A nanobody against thioredoxin domain-containing protein 8

The surface covered by the binder was a mostly helical patch on thioredoxin domain-containing protein 8, isoform X2, from Feliformia. Two stretches of helix and their adjoining loops presented small and hydrophobic side chains, bordered by an arginine, a glutamate and glutamines. All structures and changes in binding described here were computed, and none was measured.

Target sequence: MVQIIKDMDEFSRFLKAAGCKLVVVEFSAKWCGPCKRIYPLVHAMSLQYQNVMFANVDVDDSKELAQTYHIRSVPTFQMFKQTQKIFEFCGADAQKLEAKIQELM

Starting nanobody (VHH): EVQLVESGGGVVQPGGSLRLSCVASRISYRLYYMAWYRQTPGNQRDWLATIILHFLPEYADSVKGRFTVSRDNAKNTVYLQMNSLRPEDTALYYCRDELYEYWGQGTLVTVSS

Folding the sequences together gives this model.
């Protein structure tokens, strides 16, 4: 299941609630074609990888988060463990996304 | 560049069955989010079915109950099993990677006595 995160407080609580689990955060926008195309796959991964927490942040709805985490393009995937960012990549690259989930989970 | 290759088309009698296959030209390319379409002359391509990972596929009403999409992860292949074929199923059939928007060249299915 993909959690929609709207502000910094919610994001911080989400990262802390994950404990030792891998957290995958997708930064997206409603105008982003590749974001729309990859989302059904990201949703399916969230159901397949039940030990991984997934979140989505709309950069227009949550501008403070986009600025704080230095988002310059969408989609951008950032991966966290124990509240620390451990990996990041840009683009709707399904193969890289799944490979890194498997590597880092 | 990846190419999608459909196969399994042919001529079959009404009521018959065919299984179409879709593979990528490169073995390392994964078919995560795939769909099947068909096209008759002078018309747009019609969506038939979609499959994402190992989850249950979705189908157009016109083929639900007669067509089945499946995936063989070992062969990195997506299939369209077509049963109870009718003359109106005669078309050029395409697979499409919905994430990257790649089309195959198609495989022809003809249903006639």
């Amino acid at each position: 299941m993909v959690q929609i995160i709207k502000d910094m407080d919610e994001f911080s609580r989400f990262l802390k609630a994950a404990g030792c689990k891998l957290v995958v955060v997708e930064f997206s926008a409603k105008w982003c074609g590749p974001c729309k195309r990859i989302y059904p796959l990201v949703h399916a991964m969230s159901l397949q990888y039940q030990n991984v927490m997934f979140a989505n942040v709309d950069v227009d709805d949550s501008k403070e988060l986009a600025q704080t985490y230095h988002i310059r393009s969408v989609p951008t995937f950032q991966m966290f463990k124990q509240t620390q960012k451990i990996f990041e990549f840009c683009g709707a690259d399904a193969q890289k996304l799944e490979a890194k989930i498997q590597e880092l989970m | 560049e990846v190419q999608l290759v459909e196969s399994g088309g042919g001529v079959v009698q009404p009521g018959g069955s065919l299984r179409l296959s879709c593979v990528a030209s490169r073995i390392s390319y994964r078919l995560y989010y795939m769909a099947w379409y068909r096209q008759t002359p002078g018309n747009q391509r019609d969506w038939l079915a979609t499959i994402i990972l190992h989850f249950l596929p979705e189908y157009a009403d016109s083929v639900k109950g007669r067509f089945t999409v499946s995936r063989d992860n070992a062969k990195n292949t997506v299939y369209l099993q077509m049963n109870s074929l009718r003359p109106e199923d005669t078309a050029l059939y395409y697979c499409r990677d919905e994430l990257y928007e790649y089309w195959g060249q198609g495989t022809l299915v003809t249903v006639s006595s």

Residues were numbered sequentially along each chain, without an antibody numbering scheme. At the start, the binder's CDR1 reached target Pro40 through Tyr33 and the region around target Glu98 through Tyr32. CDR2 residues 52 to 55 lay along the target helix from Pro40 to Gln48. In CDR3, Leu99 met target Arg37 and Ile38, Tyr100 hydrogen-bonded to the backbone of target Ala94, and Glu101 formed a salt bridge with target Arg37. Each design was made from, and compared with, the best sequence so far, called the parent sequence. Substitutions always refer to the binder.

The first design was Phe55→Arg, in CDR2, where the phenylalanine had rested against target Ala44 and Leu47. The prediction was a better binder. Arginine kept the Ala44 contact, gave up Leu47 and found no charged partner, so the contacts did not explain the gain. A polar side chain may simply have suited this edge of the interface. Arg55 was carried forward.

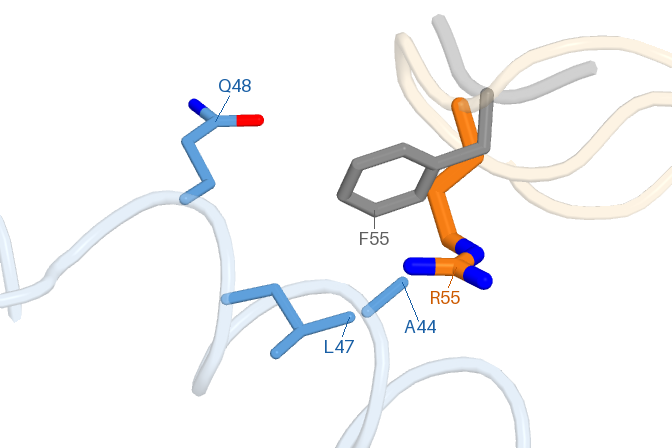
Phe55→Arg near target Ala44, Leu47 and Gln48, with the old side chain gray, the new one orange and target residues blue, as in all close-ups. Only one of the repeated predictions is pictured each time, with dashes for its possible hydrogen bonds; the text goes by what most predictions agree on, which may be fewer bonds.

Arg30→Gly removed a CDR1 side chain that had only grazed target Gln95 and Glu98. The variant's predicted affinity sank below that of the parent sequence. No reliable pose emerged, and Arg30 stayed. Glycine may have loosened the loop, or removed a useful positive charge near the target glutamate.

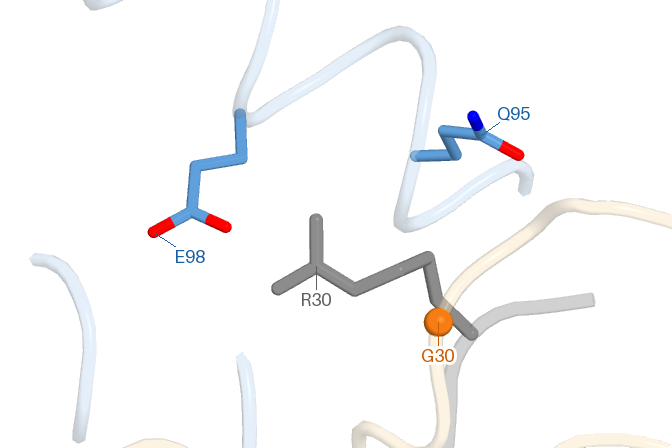
Arg30→Gly beside target Gln95 and Glu98.

Tyr32→Arg replaced a CDR1 ring that sat against target Leu41, Ala94, Gln95 and Glu98 and hydrogen-bonded to Glu98. Modelled engagement of the target was greatly reduced. The variant could not be placed with confidence and was dropped. Although arginine can pair with glutamate, its flexible, charged chain was probably a poor substitute for a flat ring beside leucine and alanine.

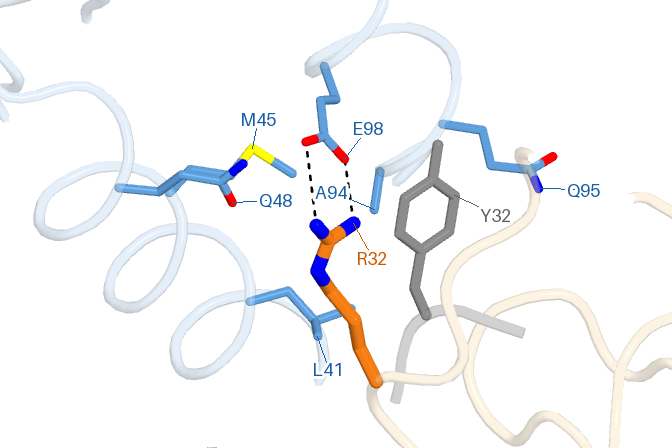
Tyr32→Arg among target Leu41, Ala94, Gln95 and Glu98.

Arg55→His changed the CDR2 residue now leaning on target Ala44. The computed interaction kept about the strength of the parent sequence. Histidine made the same contact, suggesting that neither the length nor the full charge of arginine was needed. With no gain, Arg55 remained.

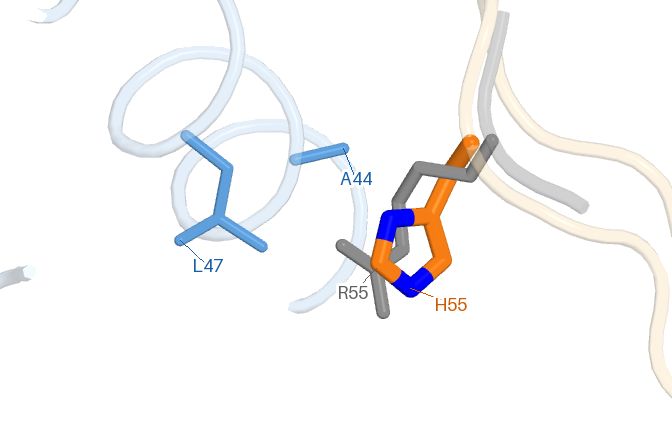
Arg55→His near target Ala44 and Leu47.

Ser28→Asp/Leu53→Glu introduced two acids. Ser28 in CDR1 had brushed target Gln95, while Leu53 in CDR2 had lain against target Leu41, Ala44 and Met45. With this pair, the design was predicted to rank far below the parent sequence as a binder. It had no dependable pose and was discarded. A carboxylate on that hydrophobic patch, close to target Glu98, could have been costly, but the effects of the two substitutions could not be separated.

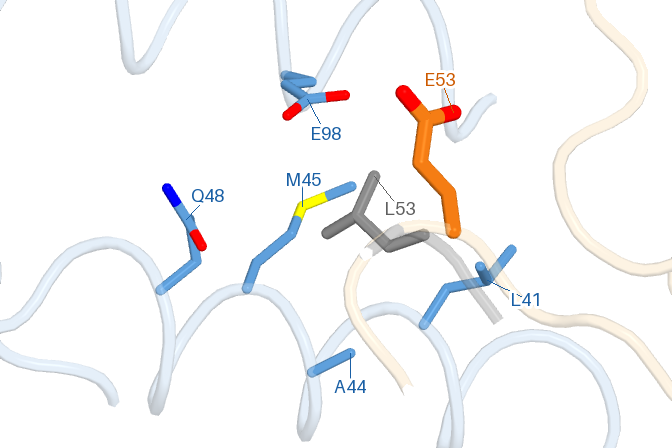
Leu53→Glu with target Leu41, Ala44, Met45, Gln48 and Glu98.

Ser28→Leu enlarged the CDR1 serine that lightly touched target Gln95. The result was a much worse predicted binder. The complex was not confidently modelled, and Ser28 was kept. So faint a contact did not account for the size of the loss; a small polar residue may have mattered for the shape of the loop.

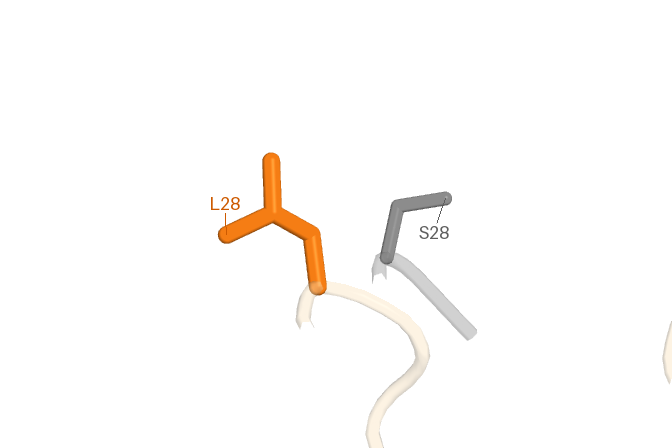
Ser28→Leu, with no target residue close enough to be drawn.

Tyr33→Phe took the hydroxyl off the CDR1 ring that lay against target Pro40. The variant's expected affinity stayed about level with that of the parent sequence. Phenylalanine preserved the contact. Aromatic faces stack well on proline, and the ring appeared to be the useful part of this residue. Tyr33 was retained.

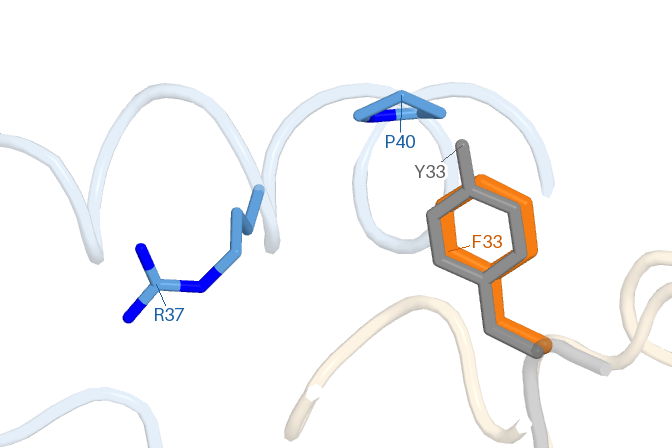
Tyr33→Phe near target Arg37 and Pro40.

Tyr100→Phe made the same chemical change in CDR3, where the tyrosine hydrogen-bonded to the backbone of target Ala92 and Ala94. Predicted target engagement fell steeply. No trustworthy pose was obtained, and the substitution was rejected. Since the two residues differ only by a hydroxyl, that group probably anchored CDR3 to the target main chain.

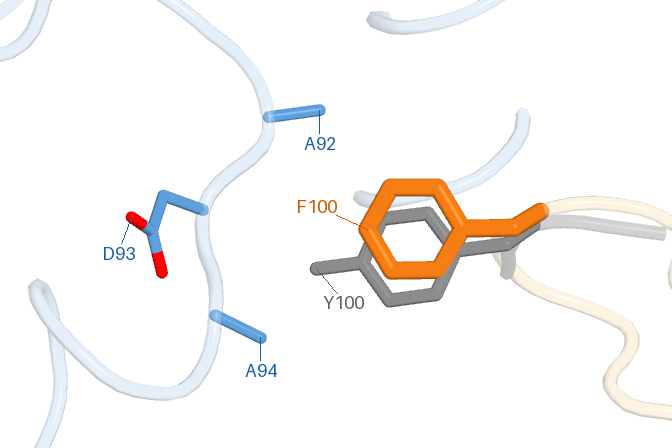
Tyr100→Phe beside target Ala92, Asp93 and Ala94.

Leu99→Ser altered the neighbouring CDR3 residue, whose side chain nestled against target Arg37 and Ile38 and whose backbone hydrogen-bonded to Arg37. The modelled interaction lost much of its strength relative to the parent sequence. The variant's position on the target was uncertain, and Leu99 stayed. Serine could in principle make the same backbone bond, so the likelier loss was hydrophobic bulk against the isoleucine and the arginine's aliphatic stem.

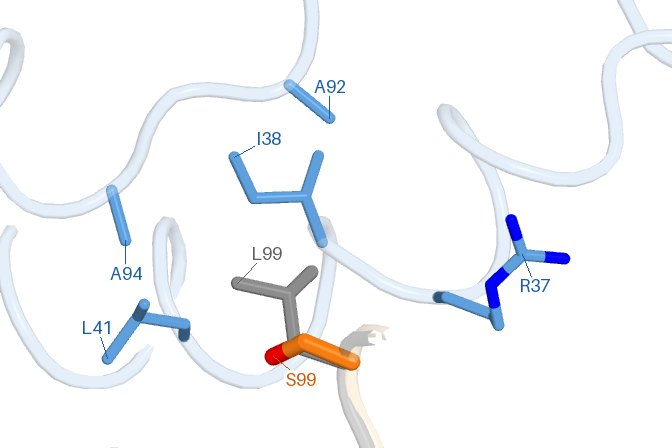
Leu99→Ser, laid onto the earlier design's pose, with target Arg37, Ile38, Leu41, Ala92 and Ala94.

His54→Tyr changed a CDR2 residue that made only glancing contact with target Gln48 in the parent sequence. With tyrosine, the design was predicted to rank above that sequence as a binder. The new ring lay against target Gln48 and Glu98 and hydrogen-bonded to target Tyr49 and Glu98. Its longer reach seemed to let it bridge the two helices. This apparently outweighed some loosening nearby, as binder Ile52 drew back from target Pro40 and binder Leu53 from target Leu41 and Ala44. Tyr54 joined Arg55 in the parent sequence.

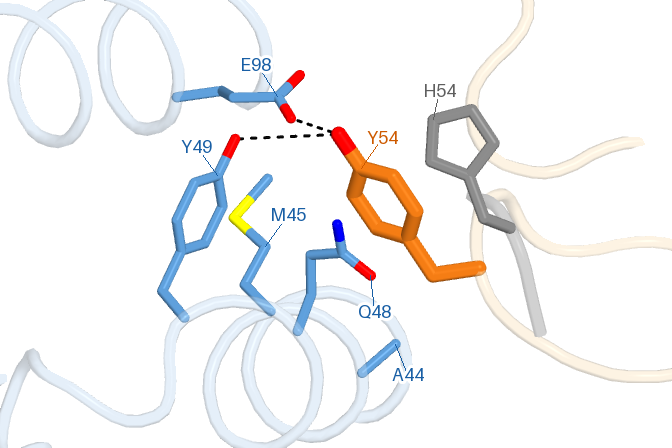
His54→Tyr among target Ala44, Met45, Gln48, Tyr49 and Glu98.

Tyr32→His/Leu53→Phe altered CDR1 and CDR2 together. Tyr32 still contacted target Leu41, Ala94, Gln95 and Glu98, with its hydrogen bond to Glu98, while Leu53 now only skimmed target Leu41, Ala44 and Glu98. The pair gave a far worse binder in the prediction. Yet His32 reproduced the tyrosine's contacts, and Phe53 spread across target Leu41, Ala44, Met45, Gln48, Tyr49 and Glu98. Binder Tyr29 and the Arg30 backbone gained contact with target Gln95, while binder Ser28 lost a backbone hydrogen bond to it and binder Tyr54 lost its packing against Glu98. Phenylalanine may have crowded Tyr54, but the contacts did not clearly explain the loss, and neither substitution could be blamed alone. Both were dropped.

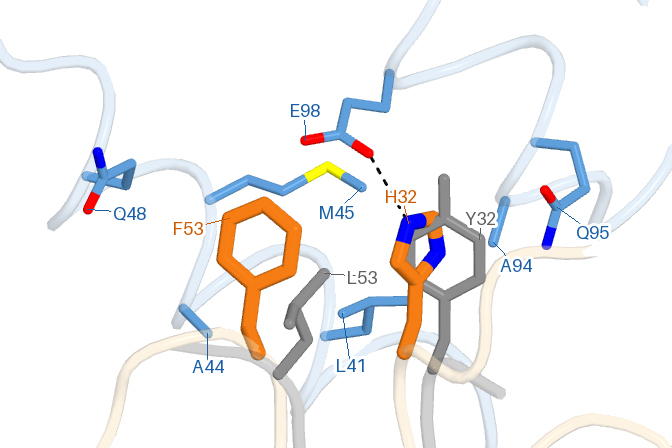
Tyr32→His/Leu53→Phe with target Leu41, Ala44, Met45, Gln48, Ala94, Gln95 and Glu98.

Tyr32→Asn put a short amide in place of the ring between target Leu41, Ala94, Gln95 and Glu98. The variant's computed affinity dropped below that of the parent sequence. Asparagine merely grazed Leu41 and made no hydrogen bond to Glu98, and binder Arg30 lost a salt bridge with that glutamate. Binder Tyr33 and Ile52 gained contact with target Leu41 and Pro40 respectively, evidently without compensating. Asparagine was probably too short to fill the site, and Tyr32 remained.

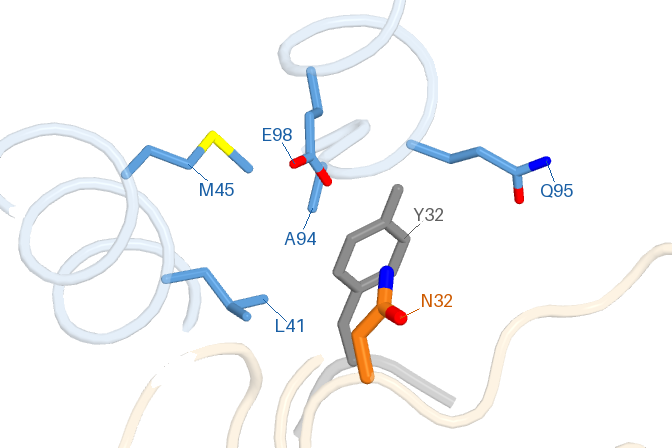
Tyr32→Asn with target Leu41, Met45, Ala94, Gln95 and Glu98.

Arg30→Lys exchanged one basic CDR1 residue for another, at a position that formed a salt bridge with target Glu98 in the parent sequence. Predicted engagement of the target improved. Lysine made the same salt bridge, so the contacts gave no reason for its advantage. Taken with the earlier glycine, the result suggested that a positive side chain was useful here. Lys30 was carried forward.

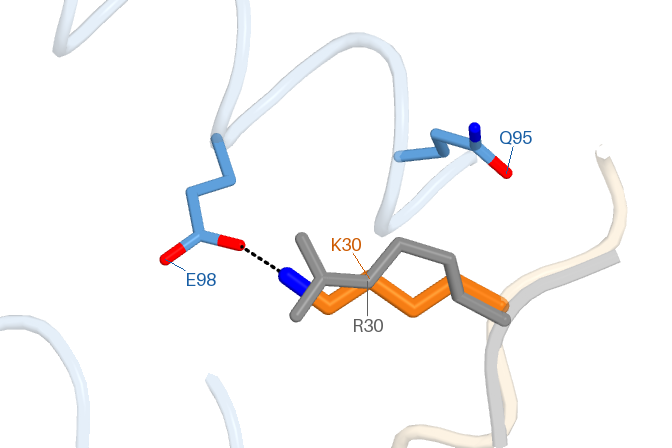
Arg30→Lys beside target Gln95 and Glu98.

Tyr33→Gly removed the whole side chain that covered target Pro40. The interaction was computed to be far weaker than that of the parent sequence. Glycine made no stable contact with the target. Because phenylalanine had been tolerated, the loss pointed to the ring, although added loop flexibility may have contributed. Tyr33 stayed.

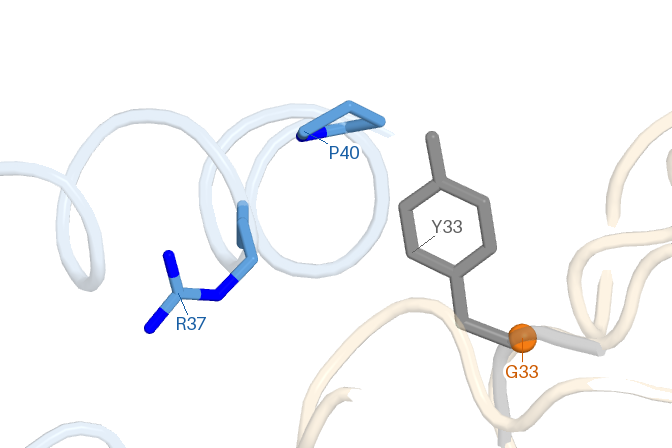
Tyr33→Gly near target Arg37 and Pro40.

Leu99→Asp placed an acid where leucine had fitted against target Arg37 and Ile38, with a backbone hydrogen bond to Arg37. With aspartate, the design's predicted binding ranked far below that of the parent sequence. No convincing pose was found, and the design was set aside. The nearby arginine did not rescue it: as with serine, a short polar group probably could not replace the nonpolar contact.

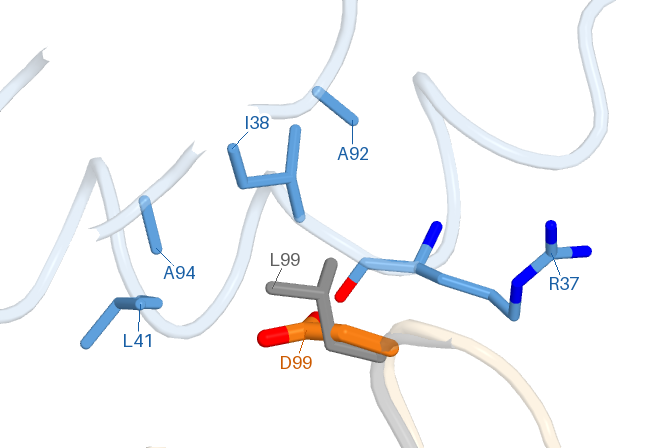
Leu99→Asp, laid onto the earlier design's pose, with target Arg37, Ile38, Leu41, Ala92 and Ala94.

Tyr100→Phe was made again, now alongside Lys30 and Tyr54, with the tyrosine still bonded to the backbone of target Ala92 and Ala94. The prediction was a worse binder, though by less than before. This time a pose was obtained, in which phenylalanine only brushed Ala92 and the hydrogen bonds were gone. This supported the inferred role of the hydroxyl, and Tyr100 was kept.

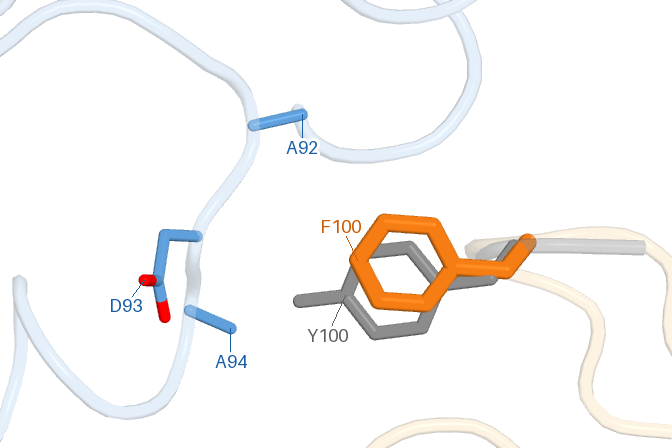
Tyr100→Phe with target Ala92, Asp93 and Ala94.

Leu53→Val/Arg55→Thr shortened two CDR2 side chains. Leu53 had lightly touched target Leu41, Ala44 and Glu98, and Arg55 had rested on target Ala44. The variant's predicted affinity rose above that of the parent sequence. Valine still grazed Leu41 and Ala44, and threonine kept the Ala44 contact. With no new contacts, the cause was unclear; compact, β-branched residues may have steadied the loop around Tyr54. Neither could be credited alone, and both were carried forward.

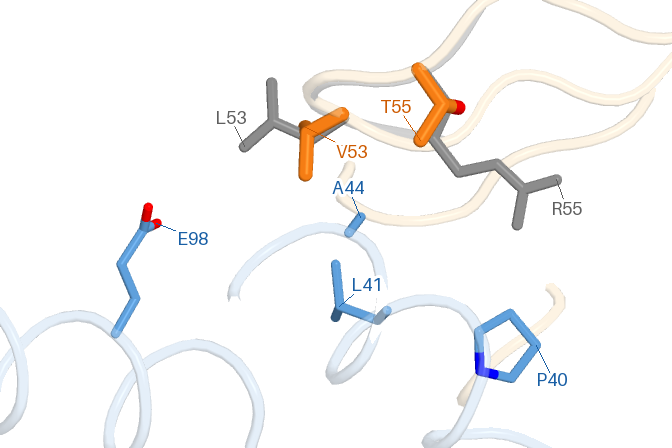
Leu53→Val/Arg55→Thr with target Pro40, Leu41, Ala44 and Glu98.

Ser28→Lys/Tyr32→Asn changed two CDR1 residues. The Ser28 backbone had hydrogen-bonded to target Gln95, while Tyr32 had contacted target Leu41, Met45, Ala94, Gln95 and Glu98 and hydrogen-bonded to Glu98. Modelled target engagement was reduced relative to the parent sequence. Lys28 only skimmed Gln95, and Asn32 only Leu41 and Glu98. Binder Tyr33 and Leu99 gained contact with target Leu41 as binder Ile52 lost it, and binder Tyr100 lost its bond to the target Ala94 backbone. Asn32 alone had already been unfavorable in an earlier parent sequence, so it probably contributed, while the effect of Lys28 remained unknown. Neither was kept.

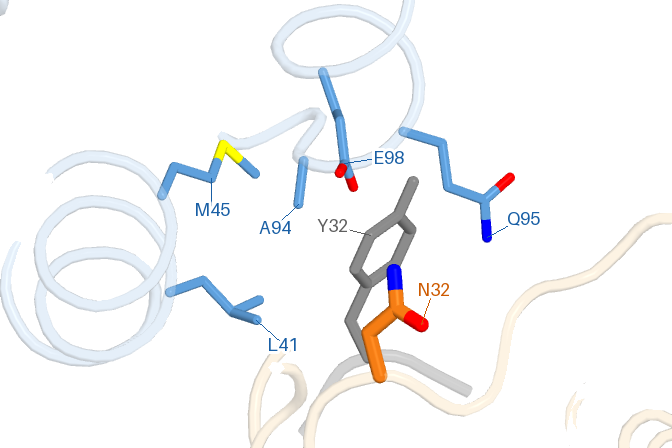
Tyr32→Asn near target Leu41, Met45, Ala94, Gln95 and Glu98.

The best design overall carried Arg30→Lys/Leu53→Val/His54→Tyr/Phe55→Thr. It was predicted to bind far better than the starting nanobody, and its interface was modelled with confidence.

Final sequence: EVQLVESGGGVVQPGGSLRLSCVASRISYKLYYMAWYRQTPGNQRDWLATIIVYTLPEYADSVKGRFTVSRDNAKNTVYLQMNSLRPEDTALYYCRDELYEYWGQGTLVTVSS

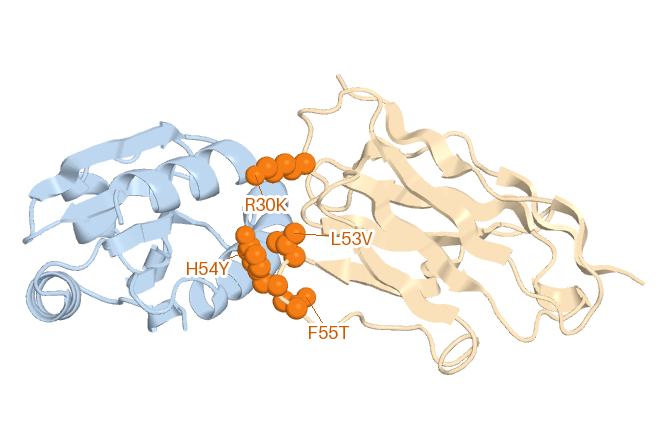
The whole final complex, with the target pale blue, the binder pale orange and the side chains that differ from the start shown as orange spheres.

Against this target, the predictions favored an interface carried by aromatic rings and a leucine. Binder position 32 did best with tyrosine, lying against target Leu41, Met45, Ala94 and Gln95 and bonding to Glu98, which binder Tyr54 also engaged while covering target Ala44 and Gln48. Position 33 needed a ring over target Pro40, with or without a hydroxyl. Position 99 favored leucine against target Arg37 and Ile38, and position 100 needed the tyrosine hydroxyl for the backbone of target Ala92 and Ala94. Binder Ile52 on target Leu41 and the salt bridge from binder Glu101 to target Arg37 were present in the final model but were never varied.

At the margins, the predictions favored serine at binder position 28, compact valine and threonine together at 53 and 55, and lysine at 30, although its salt bridge was not among the final model's contacts. They disfavored leucine at 28, glycine at 30 or 33, arginine or asparagine at 32, short polar residues at 99 and phenylalanine at 100, as well as the pairs Asp28/Glu53, His32/Phe53 and Lys28/Asn32. In particular, replacing a well-seated ring or hydrophobic side chain with a charge was predicted to cost binding, even when the target offered an opposite charge nearby.